# Minibinder substitutions against a conjectural molybdenum-pterin-binding protein

The target is a conjectural molybdenum-pterin-binding protein from Thermoproteaceae, or possibly one domain of it.

Target sequence: MVVRVKTRVWVDKDGQEIIGPGIYNILKALEETGSIASAARKLGYSYKFIWTYIKKLEDVLGVPLVESRRGGKERGVSELTEVGKLLLSYYENMNKEVEQVVRAWEGKFTELLSHLDQYVSKPSREEEEIPYYEEE

Starting binder sequence: MEFTPEEVRELATAFAQFLRLMYGISLEEARRIRRRVRGAEDRQELVLELIEQTFGPKDPELQRQFWEIFPAFLKADDQ

Here is the predicted structure of the unmutated complex.
Amino acid sequence: MVVRVKTRVWVDKDGQEIIGPGIYNILKALEETGSIASAARKLGYSYKFIWTYIKKLEDVLGVPLVESRRGGKERGVSELTEVGKLLLSYYENMNKEVEQVVRAWEGKFTELLSHLDQYVSKPSREEEEIPYYEEE
Amino acid sequence: MEFTPEEVRELATAFAQFLRLMYGISLEEARRIRRRVRGAEDRQELVLELIEQTFGPKDPELQRQFWEIFPAFLKADDQ
Repeated sequence: MVVRVKTRVWVDKDGQEIIGPGIYNILKALEETGSIASAARKLGYSYKFIWTYIKKLEDVLGVPLVESRRGGKERGVSELTEVGKLLLSYYENMNKEVEQVVRAWEGKFTELLSHLDQYVSKPSREEEEIPYYEEE
Repeated sequence: MEFTPEEVRELATAFAQFLRLMYGISLEEARRIRRRVRGAEDRQELVLELIEQTFGPKDPELQRQFWEIFPAFLKADDQ
């Protein structure tokens, strides 16, 4: 018997998703590759979409999430700011705690589901019938 | 008509990628959406209908967010 509890966890600010699985993957790919262009290729997004969405998030947050190298001349080279890295680490740490709760409850549900035989109705000397109505 | 043919292609692209980001659809499903729009007789009508069907009754806030990002997407430089 394999019991799995499934979750999707994201953080909303005033109805705007700030970080969830999709945004996490984008920021993580950016951290790993060092450029928006490489992150886009790795994930199969267009550069234009990732750049636009990151700028939208920066506007919502009021702070930069990515920054160019000093001088601003290198297209596609971007690093996560301190806030960008904090978003990744907070999301990772939150998910680690959620995963611990999820594993504990999988254990509890496994125990319940493994003992359902004790709730199976036993044959009785008289079978229970659902009384509808009878003619007369 | 509100959009040029180029803008309709961009709309389908942005919509499909937004679905990947927010709903986690696969890359292949995103490609199917774009192919469906490209093959339609009225591409603008189809893509606008898909956007409304996807978000309107279920996720009106995501619909608002999509329409907020799309003008910026159109203006962004391709790299």

All structures and outcomes here are model predictions, and none has been checked by experiment.

## Candidate 1: E61H and L74D

Substituting E to H at position 61 and L to D at position 74 of the binder makes predicted binding far weaker than for the starting design, which remains the reference. Both original residues lie in helix 4, where E61 only grazes target G15 and L74 target K48. The model cannot place this candidate reliably, and such faint contacts do not explain the loss.

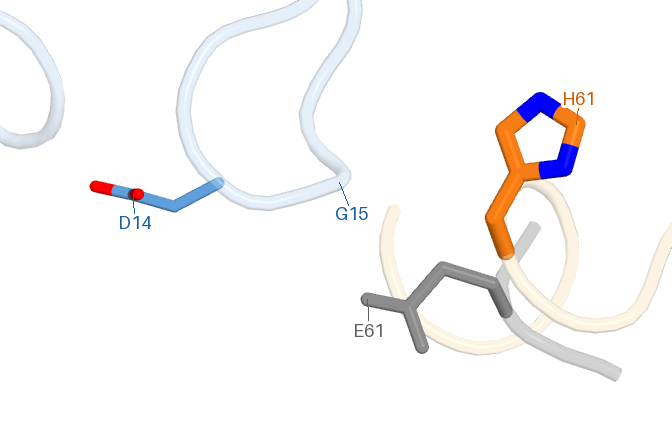
E to H at position 61 near target D14 and G15, with the old side chain gray, the new one orange and target residues blue. Each close-up shows one of several predicted models, with close polar atoms joined by dashes; only those that persist from model to model count as bonds in the text.

## Candidate 2: L21A and Q65S

With L to A at position 21 and Q to S at position 65, the design is expected to be a weaker binder. In helix 1, L21 nestles among target G22, I23, F49 and Y53, whereas alanine reaches only F49. In helix 4, serine loses the hydrogen bonds from Q65 to target Q16 and the G15 backbone. Either shortening could be responsible.

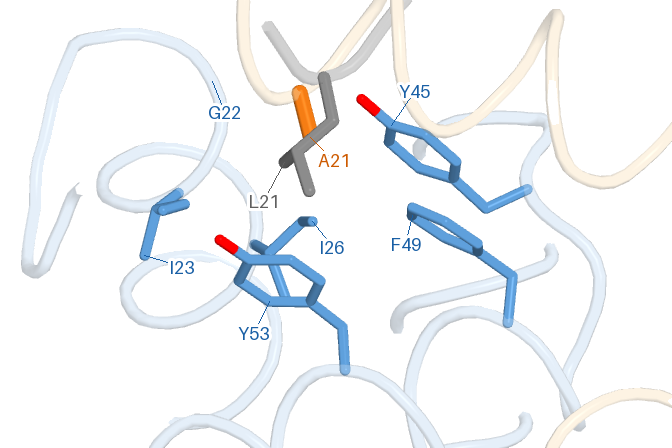
L to A at position 21, with target G22, I23, I26, Y45, F49 and Y53.

## Candidate 3: I69W and A76F

Predicted binding is stronger with I to W at position 69 and A to F at position 76. The helix 4 tryptophan keeps isoleucine's contacts with target T52, Y53 and K56, reaches F49 and hydrogen-bonds to T52. In the following loop, F76 adds target Y47 and T52 to alanine's K48 and W51. The broader aromatic packing plausibly outweighs binder F18 losing touch with target F49. This candidate becomes the reference.

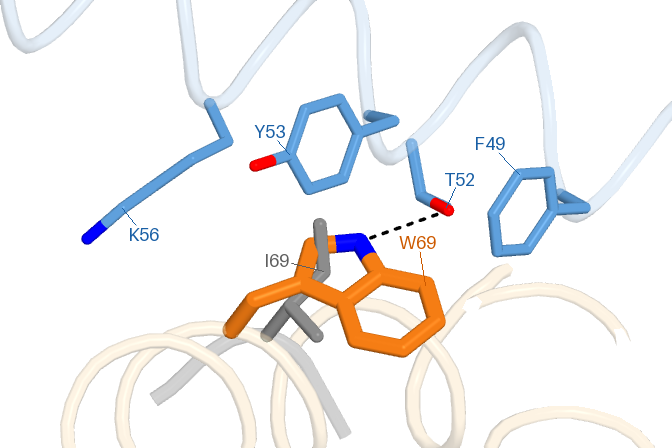
I to W at position 69, with target F49, T52, Y53 and K56.

## Candidate 4: E61N and F76I

E to N at position 61 and F to I at position 76 leave the design far less likely to bind, by the model. Asparagine removes a negative charge near target D12 and hydrogen-bonds to the G15 backbone, which looks favorable. However, I76 gives up target Y47 and W51, binder Q65 loses its hydrogen bond to target Q16, and binder E68 its salt bridge to target K56. Neither substitution can be blamed alone.

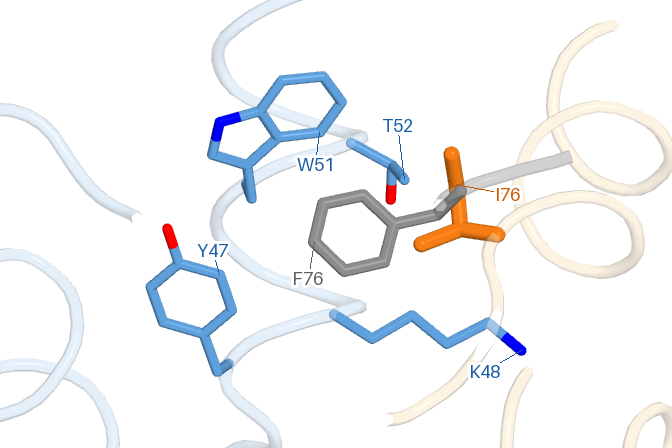
F to I at position 76, with target Y47, K48, W51 and T52.

## Candidate 5: W69I

Reverting W to I at position 69 gives weaker predicted binding. Isoleucine neither reaches target F49 nor hydrogen-bonds to T52. Binder F18 regains target F49, but binder F76 parts from target T52. This single substitution shows that tryptophan contributes in its own right, probably through its broad ring.

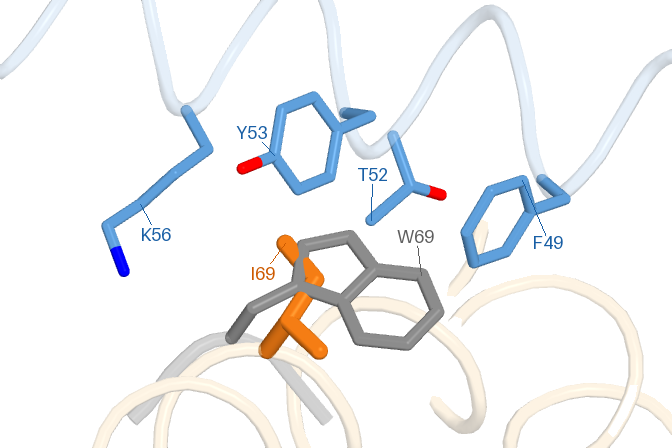
W to I at position 69, with target F49, T52, Y53 and K56.

## Candidate 6: Q17L and L74E

The combination of Q to L at position 17 and L to E at position 74 is expected to be a far weaker binder. No dependable complex emerges. In the reference, Q17 of helix 1 lies against target Y45 and F49 and hydrogen-bonds to S46, bonds that a leucine side chain cannot make. As in candidate 1, an acid also replaces binder L74, so both substitutions are suspect.

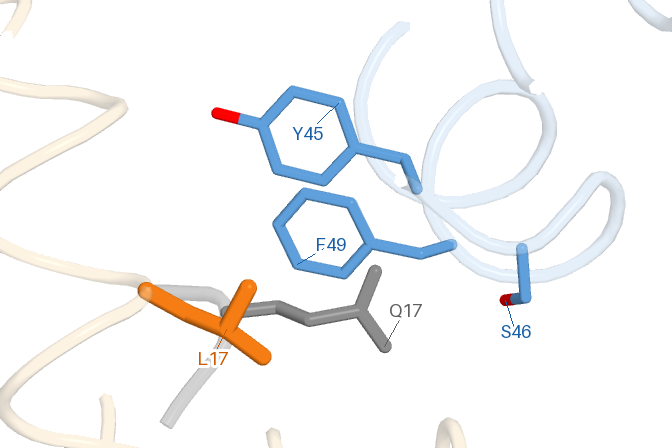
Q to L at position 17, with target Y45, S46 and F49.

## Candidate 7: W69I and F76V

Pairing W to I at position 69 with F to V at position 76 makes binding less likely, by the model. I69 again forfeits target F49 and the T52 hydrogen bond, while V76 holds target K48 and W51 but not Y47 or T52. Since I69 alone is already unfavorable, valine need not be at fault.

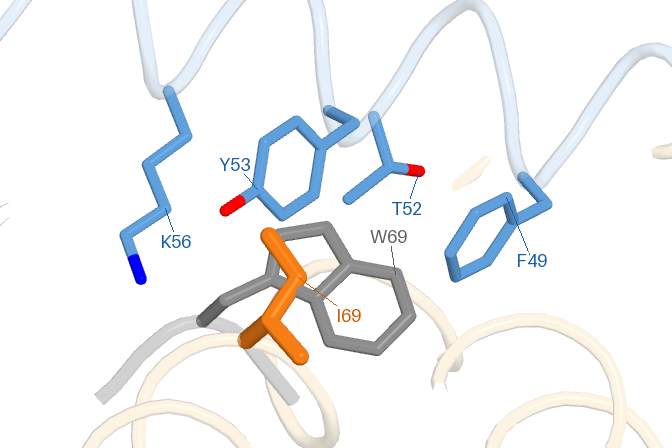
W to I at position 69, beside target F49, T52, Y53 and K56.

## Candidate 8: M22N and E68Y

After M to N at position 22 and E to Y at position 68, predicted binding is far weaker. At the end of helix 1, asparagine adds a hydrogen bond to target R8 but abandons methionine's packing against E17 and Y53. In helix 4, tyrosine trades the salt bridge with target K56 for packing against Q16 and K56 and a hydrogen bond to D59. The new interactions apparently do not repay the lost ones.

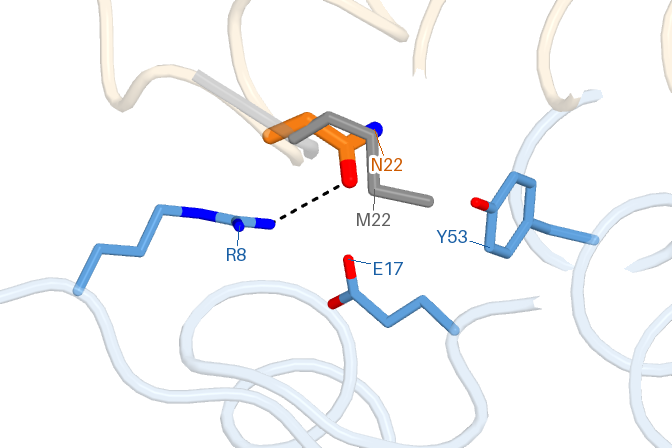
M to N at position 22, with target R8, E17 and Y53.

## Candidate 9: E68T and L74R

A design carrying E to T at position 68 and L to R at position 74 is much less likely to bind, by the model. Its placement is too uncertain to read contacts from, though neutral threonine cannot keep the salt bridge to target K56. Both positive and negative replacements for binder L74 now accompany large losses, so this leucine may support the binder's own fold.

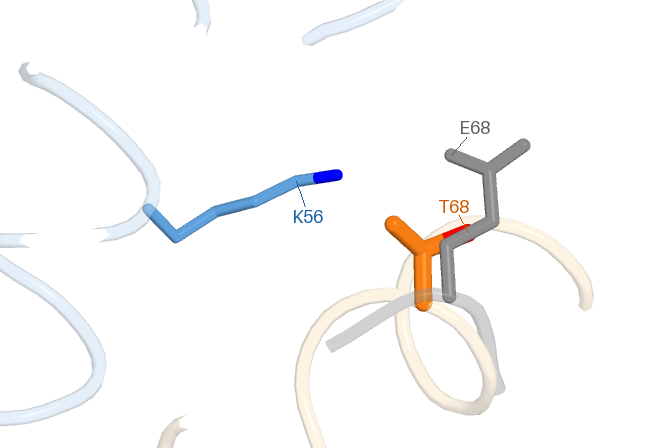
E to T at position 68 near target K56, with the candidate overlaid on the reference pose.

## Candidate 10: R20N

On its own, R to N at position 20 makes predicted binding far weaker. From helix 1, arginine rests against target Y45 and hydrogen-bonds to the backbone of L43 and G44. Asparagine touches and hydrogen-bonds to Y45 but loses those backbone bonds. A short polar side chain may be a poor substitute for arginine's long, partly hydrocarbon one.

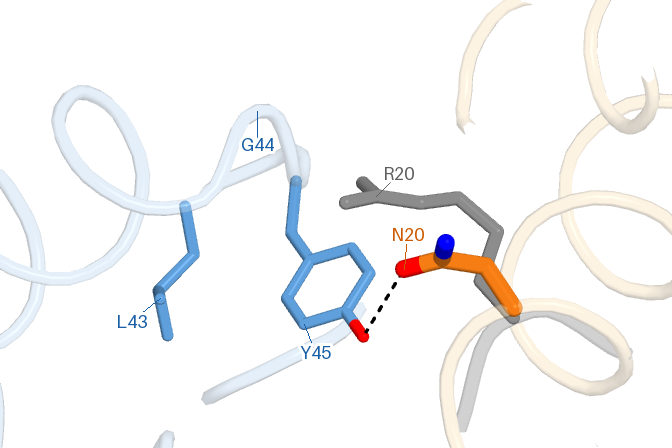
R to N at position 20, with target L43, G44 and Y45.

## Candidate 11: R20M and D77P

R to M at position 20 and D to P at position 77 yield what is expected to be a stronger binder. Methionine stays against target Y45 without arginine's hydrogen bonds, so those appear dispensable here. Binder L21 gains packing with target Y45, and binder L27 in helix 2 with target G44. Neither residue at position 77 steadily touches the target, although proline may stiffen the loop. The two effects are not separated, and both substitutions enter the new reference.

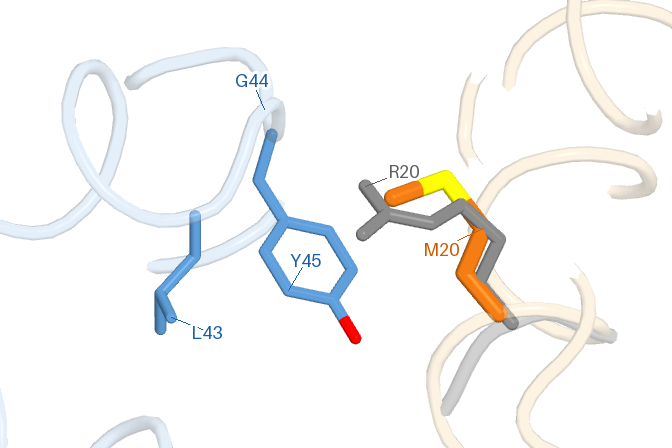
R to M at position 20, with target L43, G44 and Y45.

## Candidate 12: Q17P and M22H

Predicted binding is weaker with Q to P at position 17 and M to H at position 22. Proline retains target Y45 and F49, but drops the hydrogen bonds to S46 and may strain helix 1. Histidine hydrogen-bonds to target E17 and Y53 while giving up methionine's packing against Y53. Either could account for the decline.

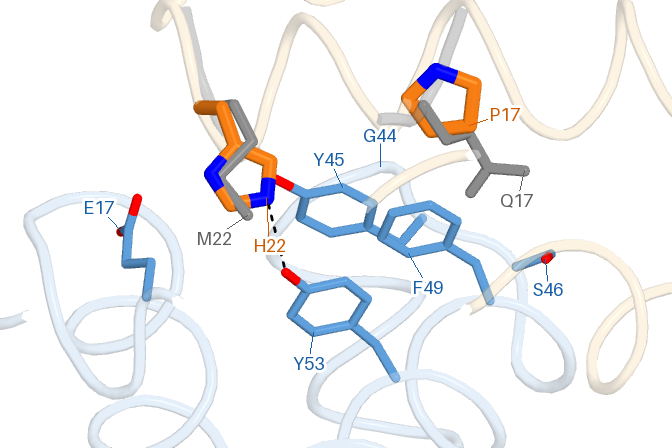
Q to P at position 17 and M to H at position 22, with target E17, G44, Y45, S46, F49 and Y53.

## Candidate 13: F76D

Substituting F to D at position 76 leaves predicted binding about the same, and the reference stands. Phenylalanine covers target Y47, K48, W51 and T52, while aspartate merely brushes the last three. Binder F18 meanwhile regains target F49. The ring at position 76 seems to contribute less than its contacts suggest.

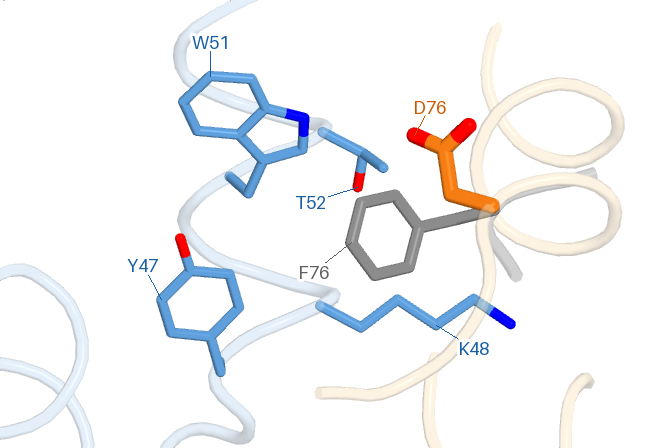
F to D at position 76, with target Y47, K48, W51 and T52.

## Candidate 14: W69V and L74Q

With W to V at position 69 and L to Q at position 74, a far weaker binder is expected. Valine keeps target Y53 and K56 but misses F49 and T52, consistent with a need for bulk. Q74 skims target K48 just as leucine does, so any cost there is not evident from its contacts.

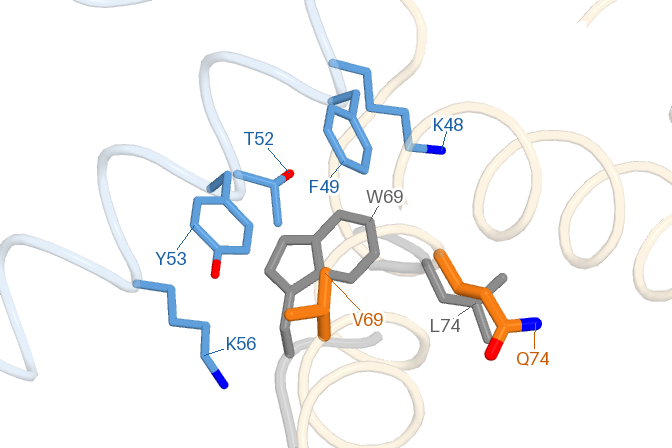
W to V at position 69 and L to Q at position 74, with target K48, F49, T52, Y53 and K56.

## Candidate 15: L21A and A72N

L to A at position 21 together with A to N at position 72 makes binding far less likely, by the model. A21 gains a backbone hydrogen bond with target G22 but loses leucine's packing against G22, I23, I26 and Y53. Position 72 in helix 4 only grazes target T52 either way. As in candidate 2, an underfilled hydrophobic pocket is plausible, though A21 is not tested alone.

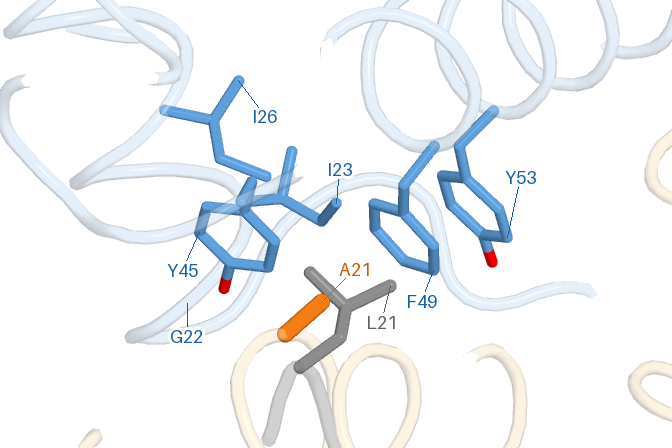
L to A at position 21, among target G22, I23, I26, Y45, F49 and Y53.

## Candidate 16: M20Y and F73E

For M to Y at position 20 plus F to E at position 73, predicted binding is much weaker. The model finds no trustworthy bound arrangement. In the reference, M20 meets target Y45, and F73 of helix 4 lies against target K48 and F49. Putting a charge beside F49 may be costly, as may a rigid ring at binder position 20.

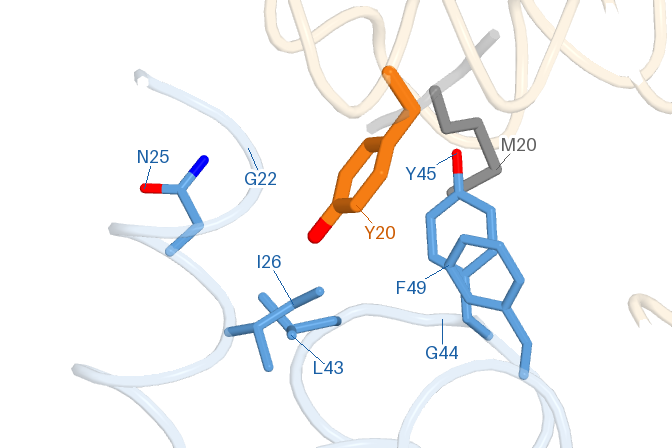
M to Y at position 20, with target G22, N25, I26, L43, G44, Y45 and F49.

## Candidate 17: M20F and R64S

The candidate with M to F at position 20 and R to S at position 64 is expected to be a far weaker binder. Phenylalanine touches target L43 as well as Y45, while serine in helix 4 loses arginine's hydrogen bond to the target G15 backbone. That bond may matter, or the ring may fit less well than flexible methionine.

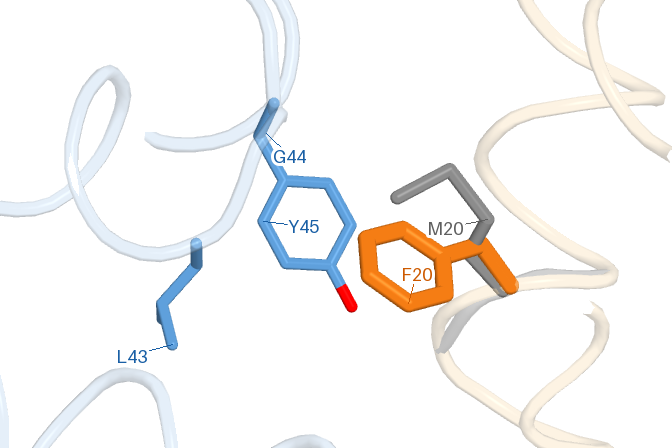
M to F at position 20, with target L43, G44 and Y45.

## Candidate 18: A14M and F73N

A to M at position 14 and F to N at position 73 make the design less likely to bind, by the model. In helix 1, methionine settles against target F49, which alanine scarcely reaches. N73 keeps target K48 and gains packing and a hydrogen bond with T52, but leaves F49. These gains may not replace the aromatic contact between the two phenylalanines.

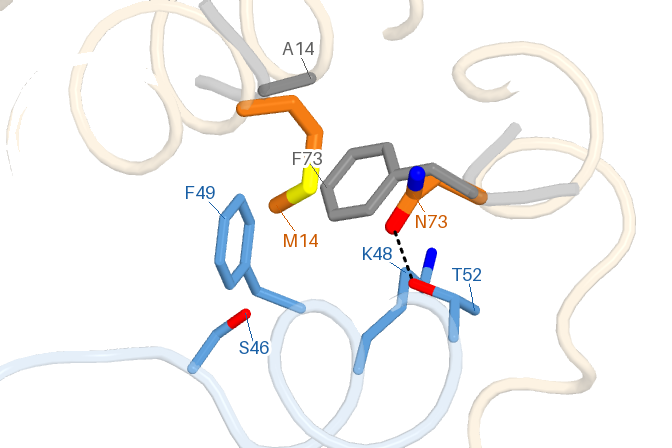
F to N at position 73 and A to M at position 14, with target S46, K48, F49 and T52.

## Candidate 19: F76A

Returning F to A at position 76 gives stronger predicted binding, making this the reference. Alanine keeps target K48 and W51 and releases Y47 and T52. Binder F18 regains target F49, while binder M22 parts from target Y53. A small neutral residue may seat the loop more easily, but the contacts do not fully explain the gain, since F18 also recovers with D76.

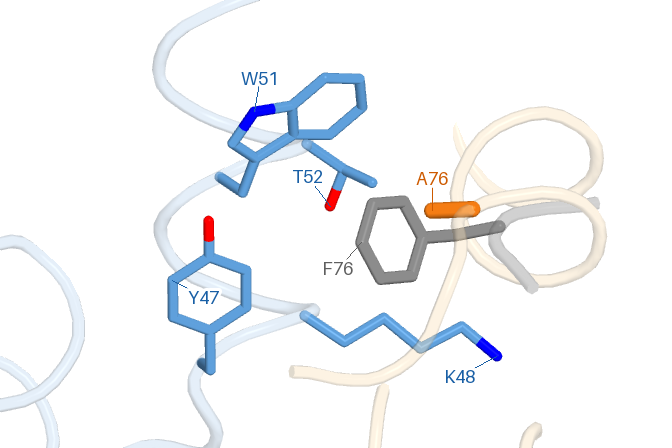
F to A at position 76, with target Y47, K48, W51 and T52.

## The resulting design: R20M, I69W and D77P

Candidate 19 is the best overall, differing from the start by M20, W69 and P77. Its interface is modelled with confidence, and its predicted binding is far stronger than the starting design's.

Final sequence: MEFTPEEVRELATAFAQFLMLMYGISLEEARRIRRRVRGAEDRQELVLELIEQTFGPKDPELQRQFWEWFPAFLKAPDQ

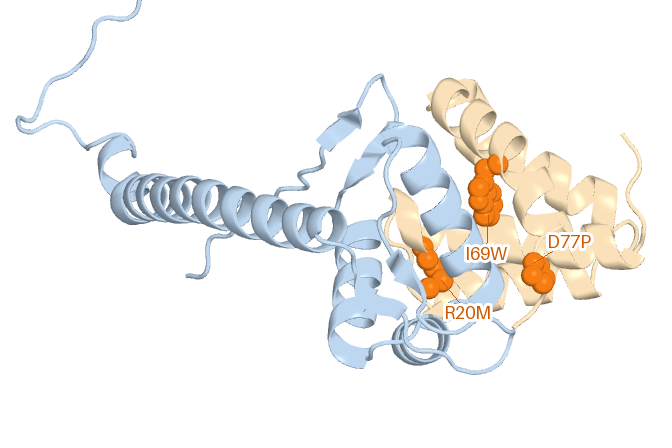
The final complex, with the target pale blue, the binder pale orange and side chains that differ from the start as orange spheres.

## What this target wants from a binder

The predictions favor hydrophobic coverage of target Y45, F49 and Y53 by binder helices 1 and 4. The clearest preference is tryptophan over isoleucine at binder position 69. Paired substitutions also support leucine at 21 and phenylalanine at 73, with binder F18 sharing the same aromatic patch. Position 20 fares best with a long, flexible side chain, particularly methionine alongside P77. Position 76 favors alanine despite phenylalanine's wider reach.

Around this patch, the favored design keeps polar links: binder Q17 to target S46, binder Q65 to the target G15 backbone, the binder M22 backbone to target R8, and salt bridges from binder E10 and D78 to target K48.

The predictions argue against asparagine at binder position 20 and smaller branched residues at 69. Less certainly, because the evidence comes from pairs, they disfavor aromatics at 20, alanine at 21, polar residues at 22 or 73, and replacing Q17, R64 or E68. They also favor keeping binder L74: it hardly meets the target, yet every candidate with a polar or charged residue there has far weaker predicted binding.